Tuning an antibody against a HIT domain protein

A glutamate sits on a helix of this target, a HIT domain-containing protein from the Terrabacteria group, with an aspartate one turn away and proline-rich loops nearby. Our starting antibody Fv is modelled against this patch. All structures and binding changes here are computed predictions, not measurements.

Target: MSPTIPERIEAARAGANPTVVCRMPSGWVVLCDMQFLSGYCILLSDPPVPSLNDLSRSLRAEYLCDMAIVGDALMEVTGAYRINYAIAGNTDPYLHAHIVPRYLSEPEALRKGLPWSHPKEEMDTILFDAERDRPLMEKLREAIQKRL

Starting antibody: VH: DVQLQESGPSLVKPSQTLSLTCSVTGDSTIVRFLSWIRKFPGNRLEYMGYVMRDGETYYNPSLKSRISITRDTSKNQYYLDLNSVTTEDTATYYCANHRLEYWGQGTLVTVSA VL: DIVLTQSPATLSVTPGNSVSLSCRASQSVKVMLHWYQQKSHESPRLLIKAAKFRASGIPSRFSGSGSGTDFTLSINSVETEDFGMYFCQQSYDDNATFGGGTKLEIK

A model of the two together, with the target as the first chain:
Amino acid sequence: MSPTIPERIEAARAGANPTVVCRMPSGWVVLCDMQFLSGYCILLSDPPVPSLNDLSRSLRAEYLCDMAIVGDALMEVTGAYRINYAIAGNTDPYLHAHIVPRYLSEPEALRKGLPWSHPKEEMDTILFDAERDRPLMEKLREAIQKRL
Amino acid sequence: DVQLQESGPSLVKPSQTLSLTCSVTGDSTIVRFLSWIRKFPGNRLEYMGYVMRDGETYYNPSLKSRISITRDTSKNQYYLDLNSVTTEDTATYYCANHRLEYWGQGTLVTVSA
Amino acid sequence: DIVLTQSPATLSVTPGNSVSLSCRASQSVKVMLHWYQQKSHESPRLLIKAAKFRASGIPSRFSGSGSGTDFTLSINSVETEDFGMYFCQQSYDDNATFGGGTKLEIK
């Protein structure tokens, strides 16, 4: 069973969430459980709120700015040519943004689709690995922090 | 791990400008907005406004003609100026981050002749 | 302005008993309602954020509930360190406002 957004945030506050890249003003940057596109991040809103539209104007602006900063940092530390952003919440109904690097090494047919058009087998088997992903996470943390 | 601390005079005369400084230390990167809040005698809290690191501000409409909130990002310092004070501006003044999670210790400012 | 009305103004309780504090908003603030504790000579301390989520380090005897206009802070088995002032605050819009407070005191 995957943890819920509030559970992931509570673990992050306790220093017990191994996927945490860093804290930002609006929440927590984590690597997604799936890493079929290396560097796939999620920005978790803290406090957990149901949706983007529940934030006041200034809090919403801060969240969206933080999301973009993560994207800029990903462009710096990966070979991504584009970042895809998505805010949904149909399954876990707490505000989180998917921040997904896209690579020219992806097959052309997949590059033109949404990230989740990648084969289910890739998504299910290429997962977060704390030892493998640590160097990227440290570079990403540094790149985010210098932009804050 | 962020710390905020207010500083400035504890006594200001009526009609003068009340000027305070908030110093941010520790993990200052998580403070993008700096807010000022005051607590009057009798335990009433009033949100005064904020300044962003880029200089944009919001001011409580009740104060907008008298208030200025500014910053010096190179010093991680934020400033409150409240013009034309009266005895009704006597309060404990706090700085805090935008989400009001981290507060300074507060500084009592008395406005008296 | 969104007015937050807290009741009661003062609540006397014997340690070990449980209490509930009320905050009513003049219009819906959805879940953007937060609770603070302030003891004498201290800064406000965030207890509950977004109606129901405890802030870091807040004991489980504190809980929050509600949405829209009616919100409750509950303290189960009040301890002597819990006495002081409690405030609600809304962040639904940029003109944040605070409730008038509830004083929790020993009976």

Antibody residues are marked VH or VL and numbered sequentially along each chain; unmarked residues belong to the target. Each mutant is compared with the baseline, the best design so far.

1. Problem: VH T29, in CDR-H1, packs against L148. What does VH T29→L do? Solution: Predicted affinity is higher, and this becomes the baseline. The leucine keeps L148 and reaches Q145, while VH I30 gains contact with M24. The larger nonpolar side chain probably buries more surface.

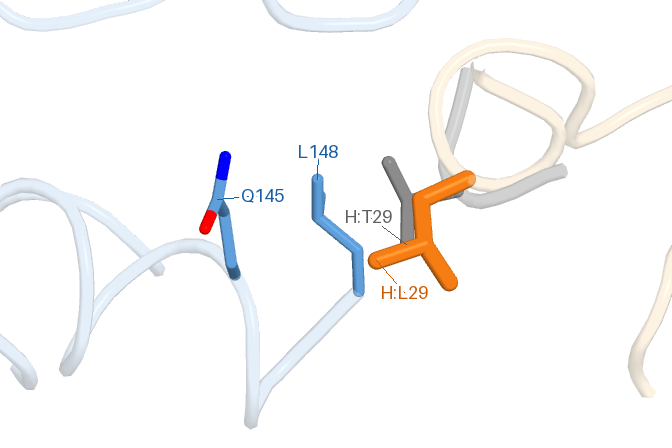
VH T29→L beside Q145 and L148, with the old side chain gray, the new one orange and target residues blue. In every panel, a dashed line is a polar contact in that particular model; the text goes by what most predictions agree on, which may be fewer bonds.

2. Problem: VH S28 and VH V31 have no steady target contact, and VL S91 grazes S56 and L59. What about VH S28→N, VH V31→G and VL S91→D together? Solution: The mutant outperforms in silico, and all three carry forward. VH N28 hydrogen-bonds to the L148 backbone, VL D91 packs on L59, and VH L29 moves from L148 to R23 and M24, which VH I30 leaves. VH R32 gains a backbone hydrogen bond with E62. CDR-H1 may sit better, though no single mutation can take credit.

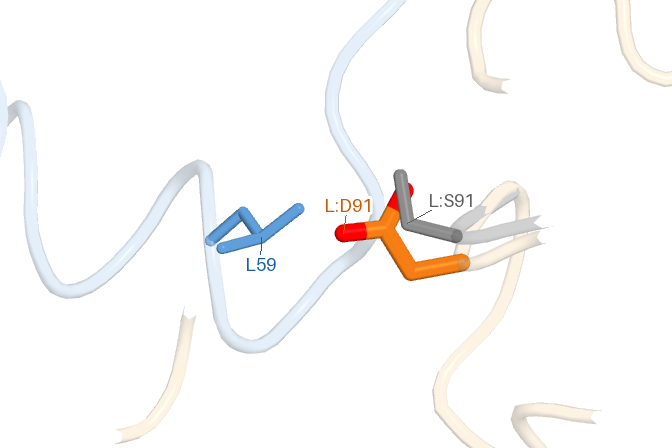
VL S91→D with target L59.

3. Problem: VH R32 hydrogen-bonds with E62, packs on C65 and forms a salt bridge with D66. Can methionine stand in, as VH R32→M? Solution: The change is predicted to impair binding. Methionine only brushes P25, and VH N28 loses L148. This acidic helix seems to need arginine's charge and hydrogen-bond donors.

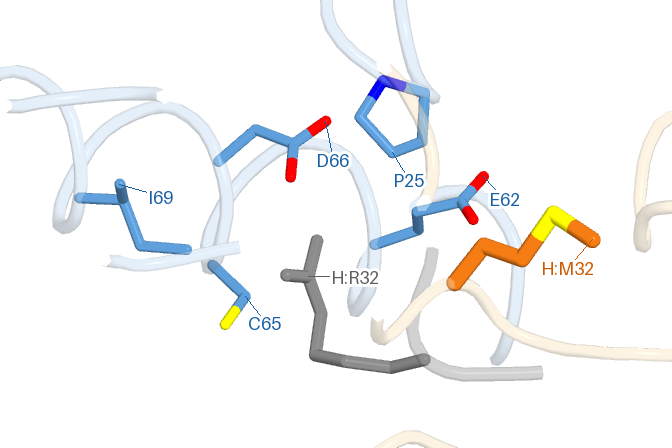
VH R32→M with target P25, E62, C65, D66 and I69.

4. Problem: VH Y50, in CDR-H2, rests against S58. What happens without its hydroxyl, in VH Y50→F? Solution: The mutation is predicted to be neutral, and the baseline stays. Phenylalanine packs on S58 too, suggesting that the ring supplies the contact.

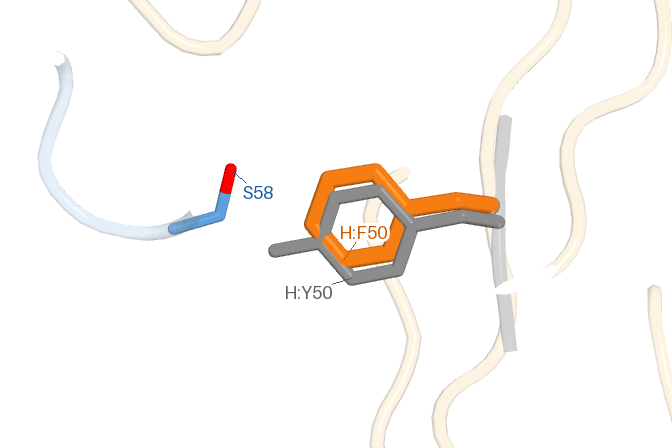
VH Y50→F with target S58.

5. Problem: How does VH Y50→D fare against the same serine? Solution: Predicted affinity is lower. Aspartate makes no steady target contact, probably being too short to fill the ring's place.

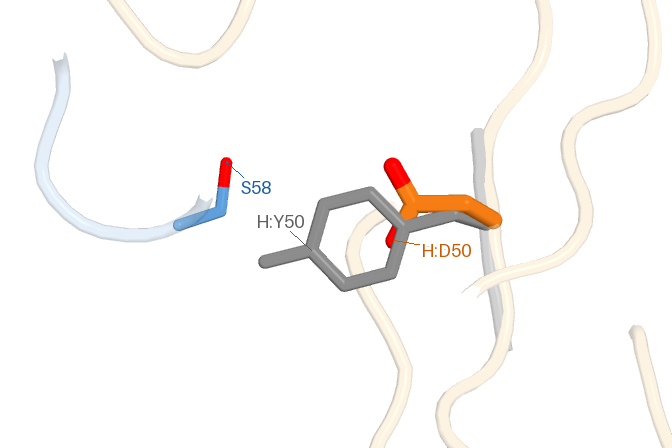
VH Y50→D with target S58.

6. Problem: VH N28 holds L148, and VL M32 skims V49, D54, L55 and L59. VH R99, in CDR-H3, forms a salt bridge with E62, hydrogen-bonds to the P25 backbone and packs on S26 and L59. What comes of VH N28→F, VH R99→T and VL M32→Q? Solution: This mutant is expected to be a weaker binder. VL Q32 gains a hydrogen bond to the D54 backbone, but VH F28 and VH T99 barely reach L148 and L59, respectively. The lost polar contacts plausibly outweigh the gain.

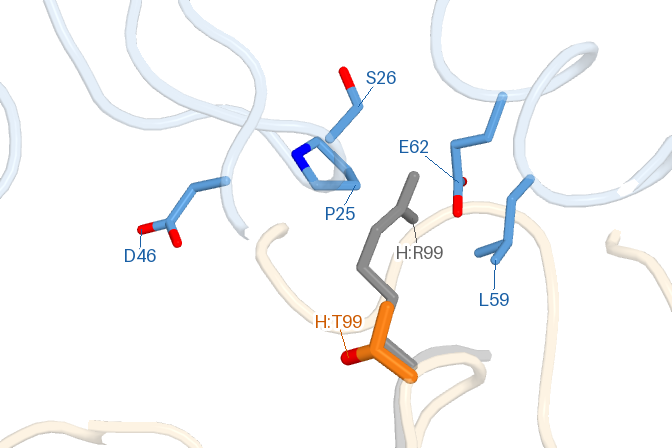
VH R99→T with target P25, S26, D46, L59 and E62.

7. Problem: VH Y50 packs on S58, VL M32 lies loosely near V49 and D54, and VL Y92 grazes S56. What if we combine VH Y50→W, VL M32→L and VL Y92→M? Solution: The combination underperforms in silico. The new side chains keep similar contacts, but VL D94 loses its hydrogen bond to the S58 backbone. The bulkier tryptophan might disturb this area, though any of the three could be responsible.

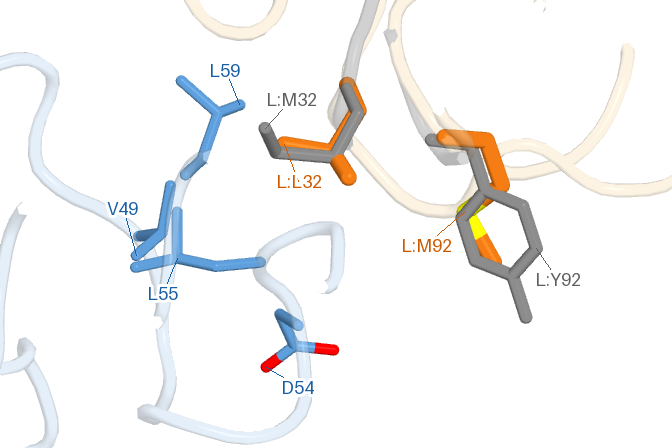
VL M32→L and VL Y92→M with target V49, D54, L55 and L59.

8. Problem: Can an uncharged amide, VH Y50→Q, replace the ring against S58? Solution: Predicted affinity is far lower. Glutamine hardly touches S58, VH H98 switches its hydrogen bond from S58 to E62, and VH R99 approaches the like-charged R23. A tyrosine-sized ring may keep its neighbours in place, although the contacts do not fully explain why glutamine fares worse than aspartate.

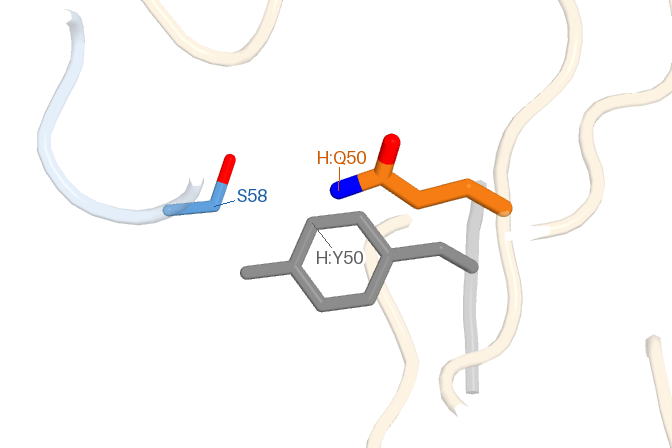
VH Y50→Q with target S58.

9. Problem: VH I30 grazes P25 and E62, VH R32 grips E62 and D66, and VL M32 lightly meets the D54 region. What follows from VH I30→T, VH R32→V and VL M32→F? Solution: The set is predicted to be strongly deleterious. The antibody shifts, placing VH V32 on T78 and VL F32 on D129 and R132, while VH T30 has no steady partner. Losing the arginine may help unseat the original pose.

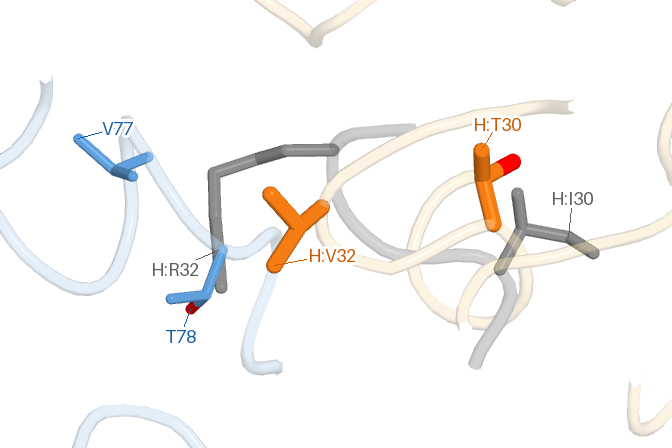
VH R32→V and VH I30→T with target V77 and T78, the old binder laid onto the new pose.

10. Problem: VH R32 pairs with D66, while VL D94, in CDR-L3, hydrogen-bonds to S56 and S58. What is the effect of VH R32→A with VL D94→G? Solution: We expect a much weaker binder. Alanine scarcely meets E62, and glycine has no steady contact. Both chains give up polar anchors, a likely cause whose shares cannot be separated.

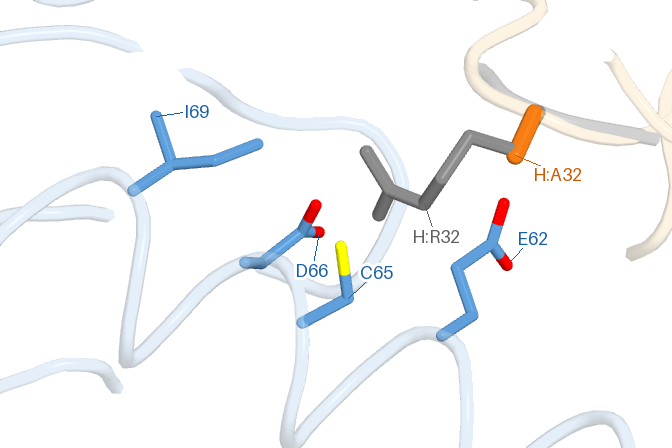
VH R32→A with target E62, C65, D66 and I69.

11. Problem: VH R99 links E62 to the P25 backbone, and VL F53 packs on P6, P48 and Y94. How do VH R99→F and VL F53→Y compare? Solution: The pair is predicted to impair binding. VH F99 packs broadly on P25, S26, P47, L59 and E62, and VH R32 picks up a salt bridge with E62, but VL Y53 loses Y94. Packing may be a poor substitute for the polar bonds of VH R99, though the tyrosine could also contribute.

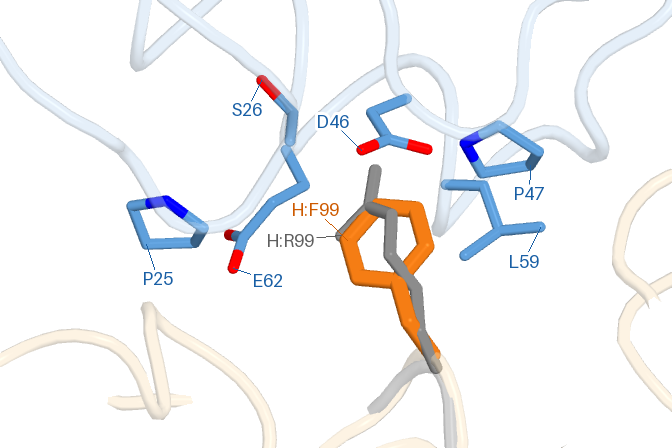
VH R99→F with target P25, S26, D46, P47, L59 and E62.

12. Problem: VH G31 grazes P25 and E62, VH R32 engages the acidic helix, and VL M32 sits lightly by D54. What do VH G31→K, VH R32→W and VL M32→Y bring? Solution: The mutant underperforms badly in silico. No reliable pose emerges, so new contacts cannot be read. Added bulk and the missing arginine are both possible causes.

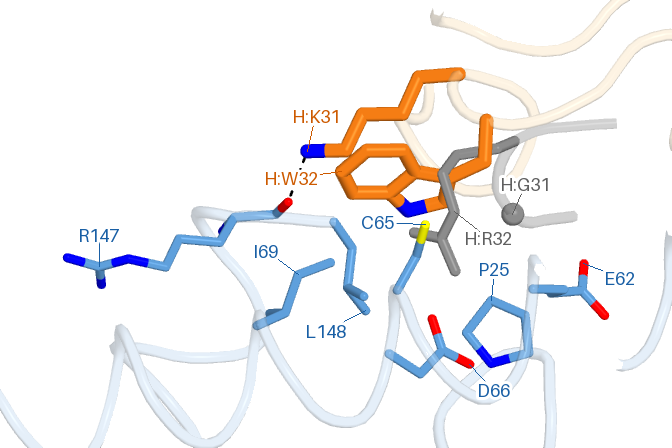
VH R32→W and VH G31→K with target P25, E62, C65, D66, I69, R147 and L148.

13. Problem: VH I30 only brushes P25 and E62. Does its isomer, VH I30→L, change anything? Solution: Predicted affinity is about the same, so isoleucine stays. Leucine makes the same faint contacts, suggesting that branching matters little here.

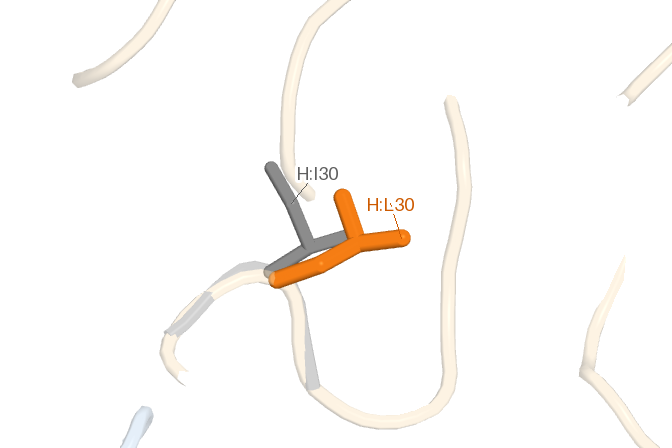
VH I30→L, with no target residue close enough to draw.

14. Problem: VH Y58 has no steady target contact. Framework residue VL K49 forms a salt bridge with D46 and packs on P47, close to the like-charged R13 and R23. What about VH Y58→N with VL K49→R? Solution: The pair is predicted to be beneficial, and both join the baseline. VL R49 keeps D46 and P47 and now packs on R13, despite their shared charge. R13 trades its bond to the VL R54 backbone for a salt bridge with VH E101 and a hydrogen bond with VL S56, while VH Y102 hydrogen-bonds to R23. This network may explain the gain. VH N58 makes no steady contact, but an indirect role remains possible.

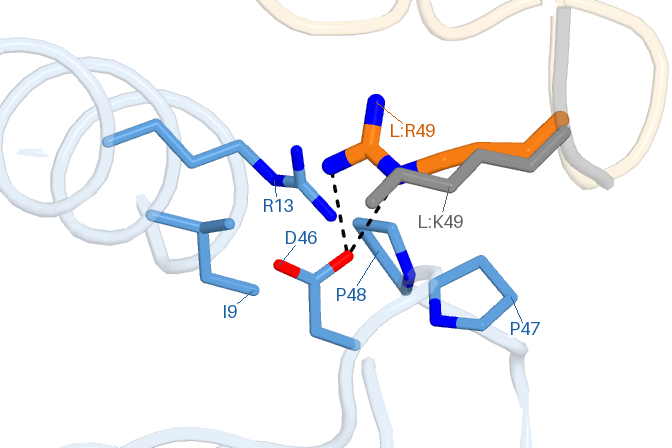
VL K49→R with target I9, R13, D46, P47 and P48.

15. Problem: VH R99 still holds E62 and P25, and VL D91 now only grazes S56 and L59. Where do VH R99→N and VL D91→E lead? Solution: Predicted affinity is lower. VL E91 packs on L59, but VH N99 merely skims D46, and VH Y50 loses S58. As with the other replacements of VH R99, the missing salt bridge is a likely factor.

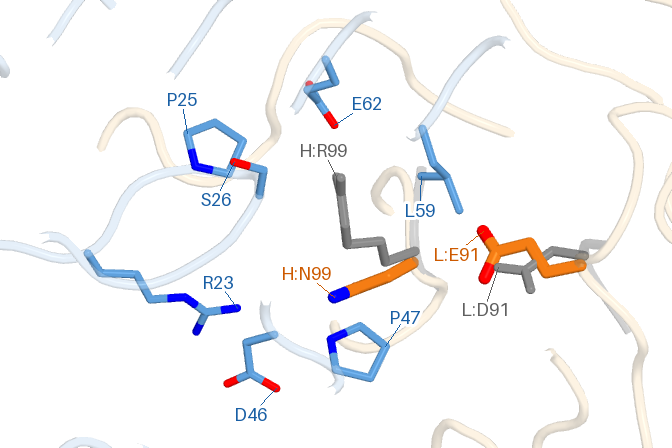
VH R99→N and VL D91→E with target R23, P25, S26, D46, P47, L59 and E62.

16. Problem: VH L29 packs on R23 and M24, VH R53 hydrogen-bonds to the L148 backbone, and VL D91 grazes S56 and L59. What results from VH L29→W, VH R53→I and VL D91→F? Solution: The trio is predicted to be deleterious. VH W29 adds P25 and VL F91 packs on L59, but VH I53 loses L148. The hydrogen bonds of VH R32 with E62, VH R99 with P25 and VH Y102 with R23 suffer too. Extra packing apparently fails to compensate.

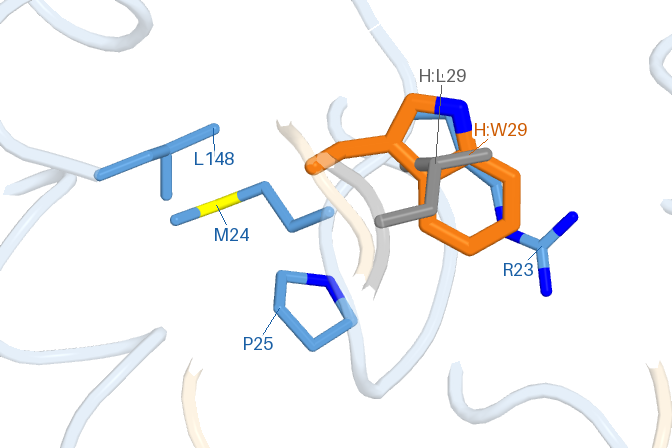
VH L29→W with target R23, M24, P25 and L148.

The best design is mutant 14, carrying VH S28→N, VH T29→L, VH V31→G, VH Y58→N, VL K49→R and VL S91→D. It has a confidently modelled interface and is expected to bind far more strongly than the starting antibody.

Final antibody: VH: DVQLQESGPSLVKPSQTLSLTCSVTGDNLIGRFLSWIRKFPGNRLEYMGYVMRDGETNYNPSLKSRISITRDTSKNQYYLDLNSVTTEDTATYYCANHRLEYWGQGTLVTVSA VL: DIVLTQSPATLSVTPGNSVSLSCRASQSVKVMLHWYQQKSHESPRLLIRAAKFRASGIPSRFSGSGSGTDFTLSINSVETEDFGMYFCQQDYDDNATFGGGTKLEIK

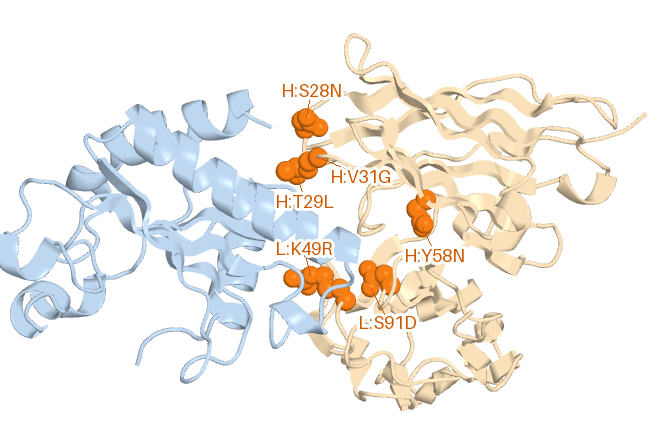
The final complex, with the target pale blue, the antibody pale orange and changed side chains as orange spheres.

For this target, the predictions favor arginines at VH 32 and VH 99, facing D66 and E62, although only the first was changed in isolation. Around S58, they favor tyrosine or phenylalanine at VH 50, alongside hydrogen bonds from VH H98 and VL D94. Leucine suits VH 29, against R23 and M24.

The best model also uses VL R49 against D46, VH E101 against R13 and R23, and VL F53 against P6, P48 and Y94, though their individual contributions are untested. The predictions argue against removing either central arginine, putting aspartate or glutamine at VH 50, or trading salt bridges and hydrogen bonds for hydrophobic bulk.